Client: The target is the ArnR1-like winged helix-turn-helix domain-containing protein from Bacteriophage sp.

Target sequence: MNTIDRKFQIKLLKEMLKVYPHEYVNYPTSSTPISRELLSNLEDLVSRGFIEIRTHEGDEGRIDAIMTNITEEGRKFLATLSD

Starting minibinder: NKSKYDIMPEILRELKERYIEEAKKEGVEIEDEDEAMAVATELFNELINEAKDKFDLSSDESYLKLKNSPEFQKLMDEYAKKRVKELLQ

The two are predicted to dock like this:
């Protein structure tokens, strides 16, 4: 199982906030360790209630995008991380 | 009727193609599809961050109009060119 990395998660939440209320797009690639680390941290963020996840299936049912949206709780969490 | 969730992958594909073409104009061949898609995804999120202040992104109809607008097409070109310039540094 890939490591949960809080600094990485905070970076992800900040990127999602930049496009809020529009979904943030994540490109999943199963062929690299970075992709597995991304997915593990996204799943942890879902379990904490900080993001919602939606997948888009492309041609032939393959997932070609993972869309995330930061929740109110995720935004509140970021707000506690002042200077 | 296309939803924005059908349109978003089309925009990603167009950004990838523009990035590859702009790189080719500068003599760089982008051969790694995963790299190209990762770049396209970064460009998409950056472009949406700018676009959300300039365009209506709230409905499927408005999203389709965005994709087809000359202004948005120009932004996609500008972002692809900028990204290639950064690649060359």
């Amino acid at each position: 199982m890939n490591t949960i990395d809080r600094k990485f998660q905070i970076k992800l939440l900040k990127e999602m906030l930049k496009v809020y209320p529009h979904e943030y797009v994540n490109y999943p690639t199963s062929s690299t360790p970075i992709s597995r680390e991304l997915l593990s941290n996204l799943e942890d963020l879902v379990s904490r209630g900080f993001i919602e996840i939606r997948t888009h299936e492309g041609d032939e049912g393959r997932i070609d995008a993972i869309m995330t949206n930061i929740t109110e709780e995720g935004r509140k969490f970021l707000a506690t991380l002042s200077d | 009727n296309k939803s924005k969730y059908d349109i978003m992958p089309e925009i990603l594909r167009e950004l990838k193609e523009r990035y590859i073409e702009e790189a080719k104009k500068e003599g760089v061949e982008i051969e790694d599809e995963d790299e190209a898609m990762a770049v396209a995804t970064e460009l998409f999120n950056e472009l949406i961050n700018e676009a959300k202040d300039k365009f209506d992104l709230s409905s499927d109809e408005s999203y389709l109009k965005l994709k087809n607008s000359p202004e948005f097409q120009k932004l996609m070109d500008e972002y692809a060119k900028k990204r290639v310039k950064e690649l060359l540094q």

Consultant: All structures and binding effects here are computed predictions, not measurements.

Client: What does the binder edit P9I do?

Consultant: It is predicted to boost binding. Both side chains rest against target H56, so the gain may come from replacing proline in helix 1 with a larger hydrophobic residue that allows normal backbone hydrogen bonding. This design becomes the template, the best so far, on which further edits are made.

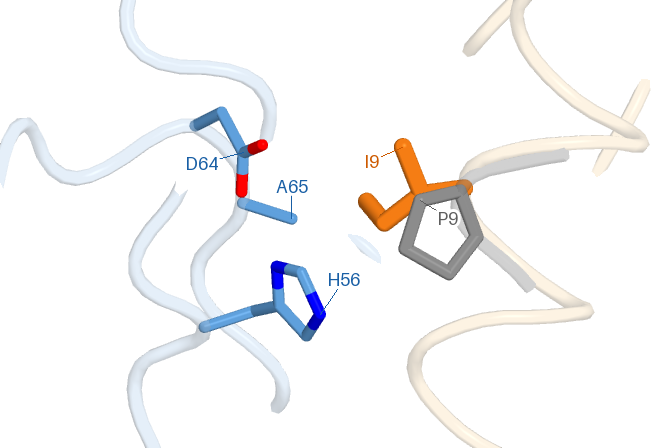
P9I is shown near target H56, D64 and A65, with the old side chain gray, the new one orange and target residues blue. Here and below, any dashes link polar atoms that lie close in one sampled model; the description keeps to bonds found in a majority of the models.

Client: What about D6K with M37L?

Consultant: Predicted binding is greatly reduced. Binder position 6 trades a hydrogen bond to target H56 for a salt bridge with target D59, while L37 keeps methionine's contact with target Y27. Binder M8, F44 and I48 all lose their packing against target H22, which may explain the drop, though neither edit can be singled out.

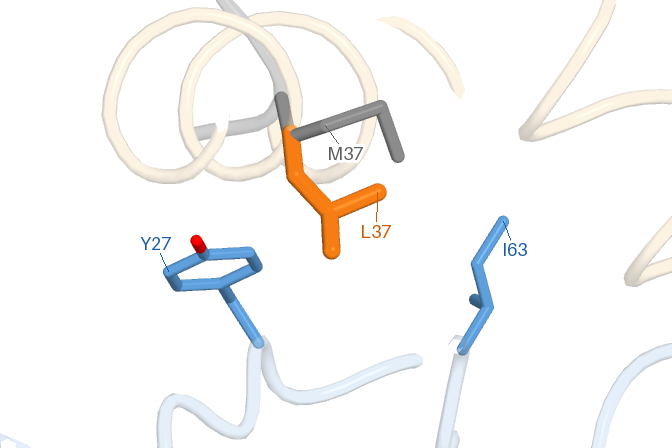
M37L is shown with target Y27 and I63.

Client: And F44Q together with Y63L?

Consultant: The pair is predicted to bind far worse. In the template, F44 in helix 2 lies against target H22 and V25, and Y63 in helix 3 touches and hydrogen-bonds to that same histidine. The variant has no reliable pose, so the value of these rings is only an inference.

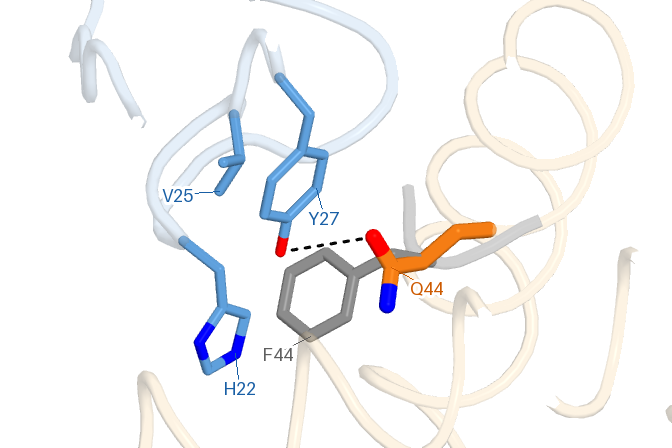
F44Q is shown with target H22, V25 and Y27.

Client: How does N49V fare?

Consultant: It is superior by the score and joins the template. This helix 2 position touches target K18 before and after, and valine plausibly suits the hydrocarbon stretch of lysine better than a polar amide does. Binder I9 also gains contact with target Y27.

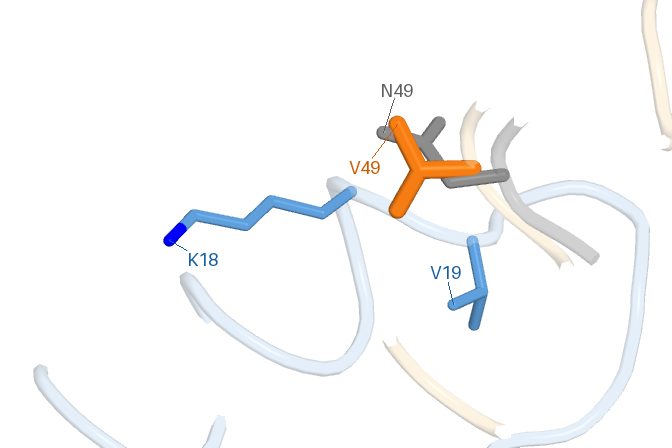
N49V appears beside target K18 and V19.

Client: What happens with F44H?

Consultant: The design is predicted to bind much more weakly. Phenylalanine sits against target H22 and V25, whereas histidine only grazes them. The smaller, more polar ring probably fills this site poorly.

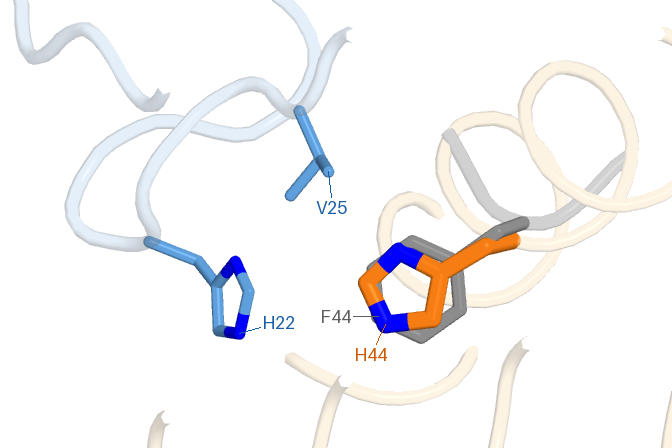
F44H appears beside target H22 and V25.

Client: What does M8R do in helix 1?

Consultant: It is predicted to diminish binding sharply. The methionine leans on target H22, but with arginine the complex cannot be placed with confidence. A charge may be unwelcome at this packing site.

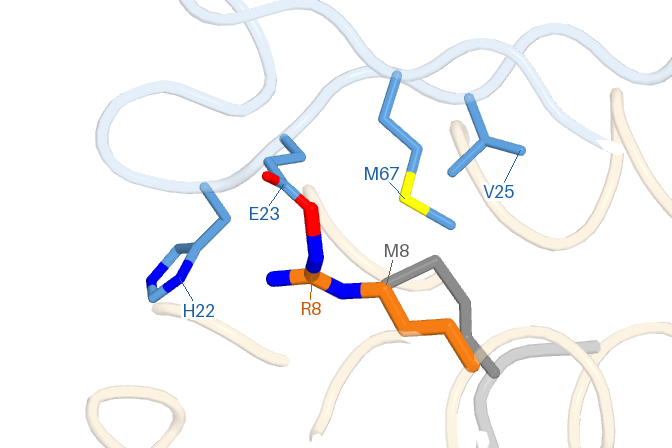
M8R is drawn with target H22, E23, V25 and M67.

Client: And D6E?

Consultant: That edit is inferior by the score. Aspartate hydrogen-bonds to target H56, while glutamate finds no lasting partner. Packing is also lost between binder Y5 and target E23, and between binder I9 and target H56. With the charge unchanged, side-chain length seems to matter.

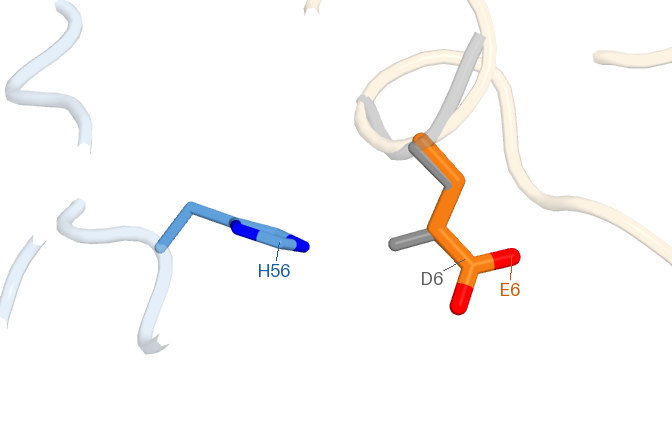
D6E is drawn with target H56.

Client: How does the trial of L12F with N45S turn out?

Consultant: Predicted binding is much reduced. In the template, L12 only brushes target V25 and Y27, while N45 contacts target Y24 and hydrogen-bonds to the backbone of target V25. No dependable pose emerges for the variant. Phenylalanine could crowd the interface, or serine could be too short for that bond.

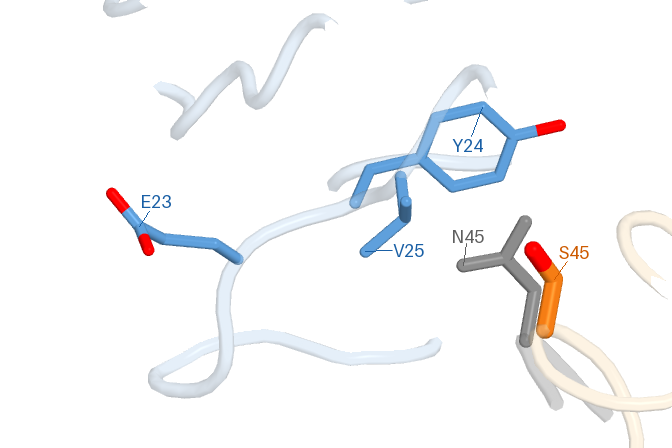
N45S is shown with target E23, Y24 and V25.

Client: What about M8N?

Consultant: It is predicted to bind worse. Methionine's contact with target H22 gives way to a hydrogen bond with target E23 and contact with target M67. Despite some gains elsewhere, binder K4 loses its salt bridge to target E23, and binder D6 its bond to target H56. The new polar contact may come at the expense of existing ones.

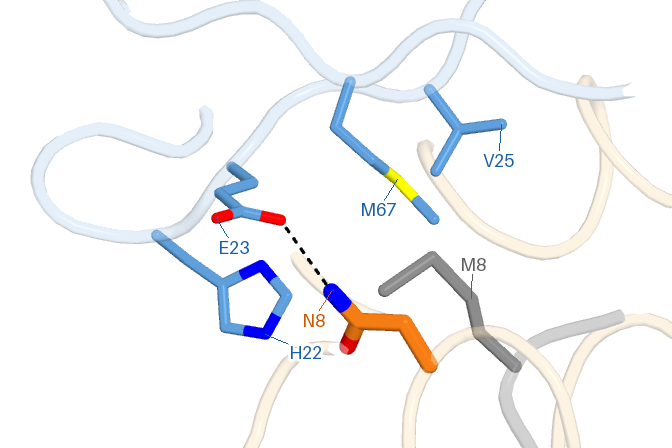
M8N is shown with target H22, E23, V25 and M67.

Client: And R13F with A38D?

Consultant: The pair is predicted to bind more tightly, and both edits enter the template. In helix 1, arginine hardly reaches target Y27 and D64, whereas phenylalanine settles against Y27, as binder L12 now does too. In helix 2, aspartate turns alanine's glancing contact with target T32 into a hydrogen bond. The aromatic packing, the new bond or both could be responsible.

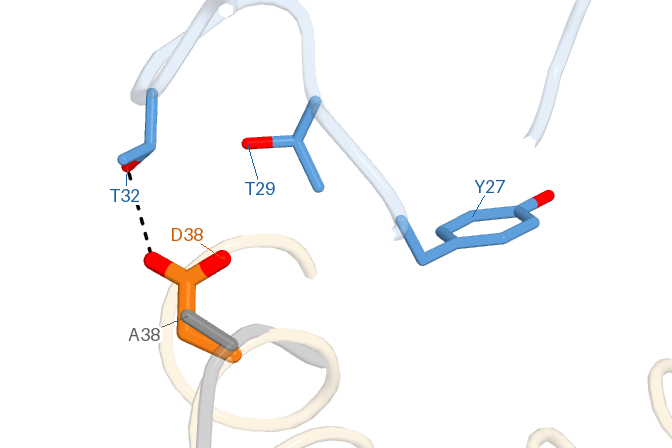
A38D appears with target Y27, T29 and T32.

Client: What does Y63W do?

Consultant: Predicted binding is essentially unchanged, so the template keeps tyrosine. Tryptophan loses the hydrogen bond to target H22 and only skims that residue. The contacts do not explain why this costs so little.

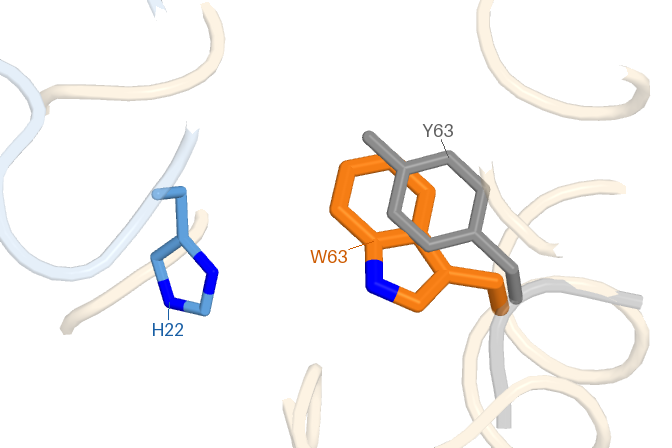
Y63W appears beside target H22.

Client: How does F44H fare on the current template?

Consultant: It is inferior by the score. This time histidine holds on to target V25, but it lacks phenylalanine's packing against target H22. Both trials suggest that the ring needs to engage the two together.

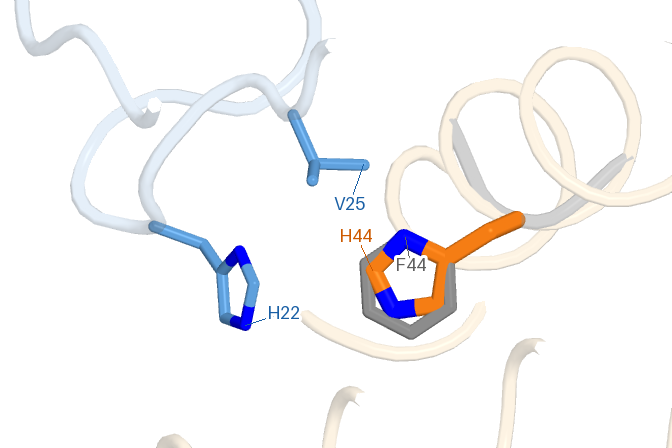
F44H is drawn with target H22 and V25.

Client: What about L12I with D53E?

Consultant: Predicted binding stays about the same, and neither edit is kept. Isoleucine meets target Y27 as leucine does, and binder position 53 has no persistent target contact with either acid. Both swaps seem to preserve the local chemistry.

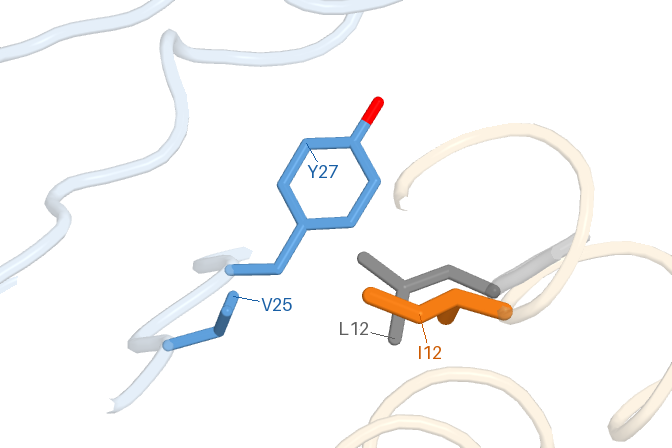
L12I is drawn with target V25 and Y27.

Client: And M8R combined with E31K?

Consultant: This design is predicted to bind more weakly. Arginine replaces packing against target H22 and M67 with a hydrogen bond to the backbone of target E23, which loses its salt bridge with binder K4 and its hydrogen bond with binder Y5. Binder position 31, in a loop, makes no stable target contact either way.

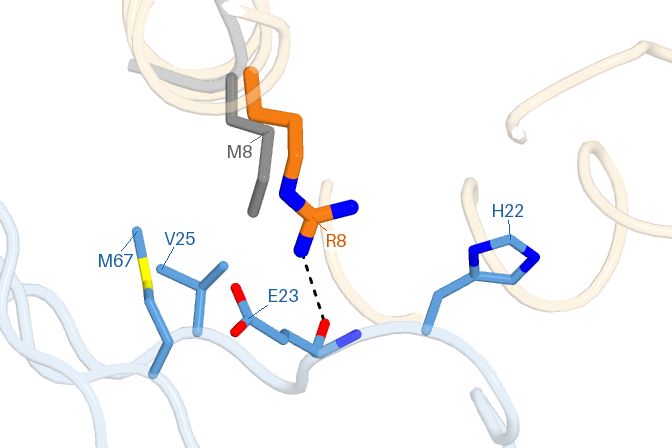
M8R is shown near target H22, E23, V25 and M67.

Client: What does M8R do alone on this template?

Consultant: It is far inferior by the score. Arginine again bonds to the backbone of target E23, with the same losses for binder K4 and Y5, so this edit suffices to disturb them. The contacts do not show why the penalty is milder alongside E31K.

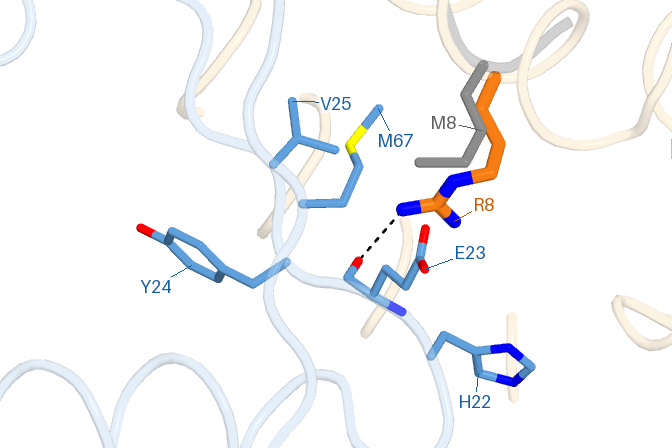
M8R is shown near target H22, E23, Y24, V25 and M67.

Client: And if M8R comes with L12I?

Consultant: Predicted binding is greatly reduced. Arginine now forms a salt bridge with target E23, and binder position 12 shifts from target Y27 to V25. Binder K4 and Y5 again lose their bonds to that glutamate, suggesting that the new bridge displaces useful partners.

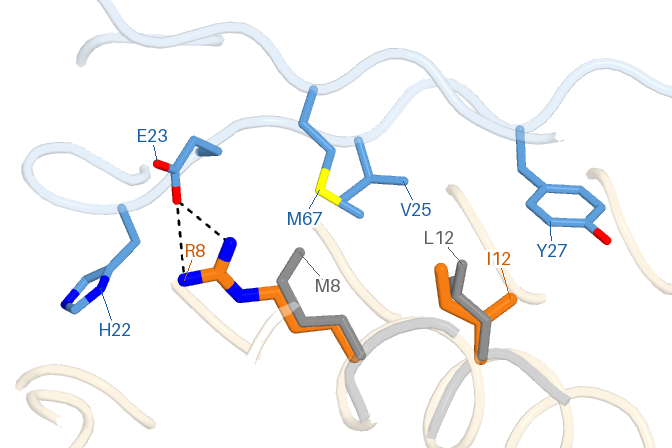
M8R and L12I appear with target H22, E23, V25, Y27 and M67.

Client: What happens with Y5F?

Consultant: It is predicted to diminish binding. This helix 1 tyrosine hydrogen-bonds to target E23 and lies against target E23, R54 and M67. Phenylalanine, lacking the hydroxyl, sits against target H56 and M67, and binder M8 and I9 each lose a contact. The hydroxyl probably holds the ring in position.

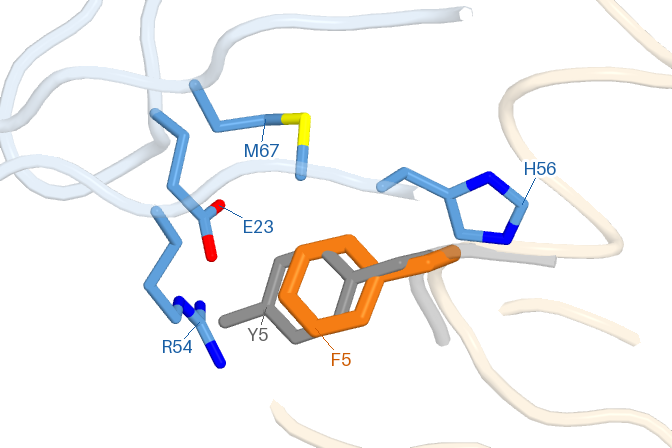
Y5F appears with target E23, R54, H56 and M67.

Client: How about I9F with K52V?

Consultant: Together they are predicted to bind much worse. Phenylalanine keeps isoleucine's contacts with target Y27 and H56 and adds target A65, but valine only grazes target V19, where lysine rests in the template. Binder K4 loses its salt bridge, and binder D34 its hydrogen bonds to target S31. Extra bulk at 9 or shorter reach at 52 could be the cause.

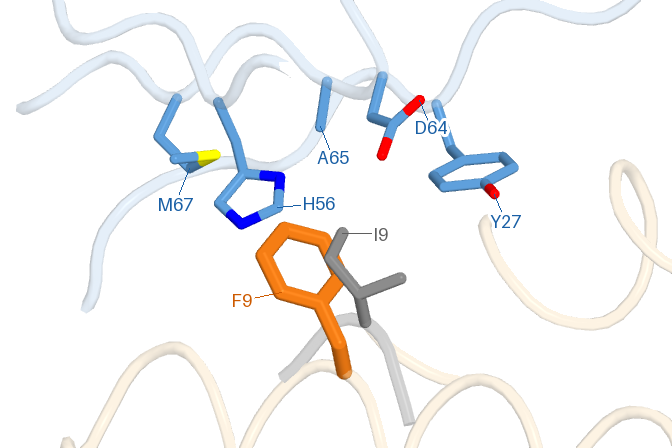
I9F is drawn with target Y27, H56, D64, A65 and M67.

Client: And Y5V with M37L?

Consultant: Predicted binding is reduced. Valine touches target H56 and M67 but gives up tyrosine's contacts with target E23 and R54, and binder K4 loses its salt bridge. Leucine retains methionine's packing against target Y27 and T29. That points toward Y5V, although the trial does not isolate it.

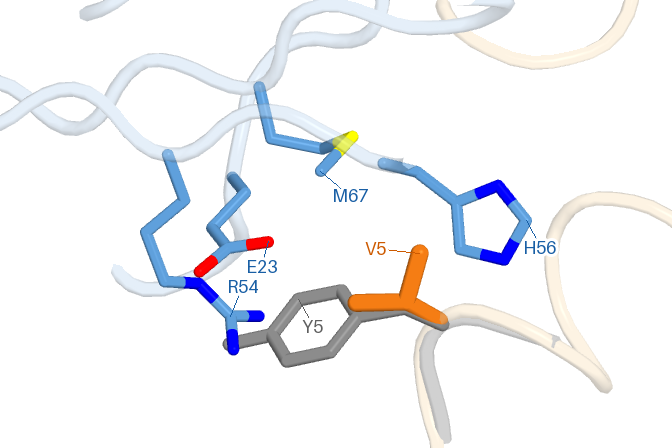
Y5V is drawn with target E23, R54, H56 and M67.

Client: Which design is best overall?

Consultant: The template carrying P9I, R13F, A38D and N49V. It is predicted to bind far better than the starting design, and its interface is modelled with confidence.

Final sequence: NKSKYDIMIEILFELKERYIEEAKKEGVEIEDEDEAMDVATELFNELIVEAKDKFDLSSDESYLKLKNSPEFQKLMDEYAKKRVKELLQ

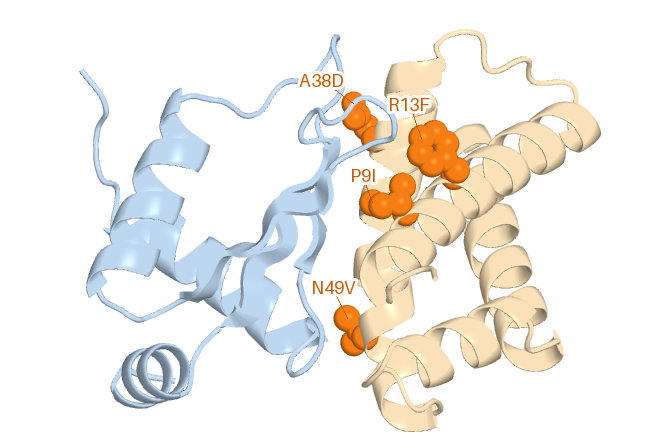
The whole final complex is shown with the target pale blue, the binder pale orange and side chains that differ from the start as orange spheres.

Client: So what does this target want from a binder?

Consultant: The predictions favor hydrophobic packing around target H22 and Y27. Binder M8, F44, I48, L57 and Y63 surround the histidine, with methionine preferred at 8, phenylalanine preferred at 44 and tryptophan tolerated at 63. Binder I9, L12, F13, M37 and T41 cover the tyrosine, while binder V49 and K52 meet target K18 and V19, respectively.

They also favor polar groups with the reach to meet specific partners: binder K4 and the Y5 hydroxyl for target E23, binder N45 for the backbone of target V25, and aspartates at binder positions 6, 34 and 38 for target H56, S31 and T32.

On the binder, they disfavor proline at 9, arginine or asparagine at 8, histidine at 44, glutamate at 6 and loss of the hydroxyl at 5. In these models, a new hydrogen bond or salt bridge tends not to pay when it costs the packing around target H22 or the existing bonds to target E23.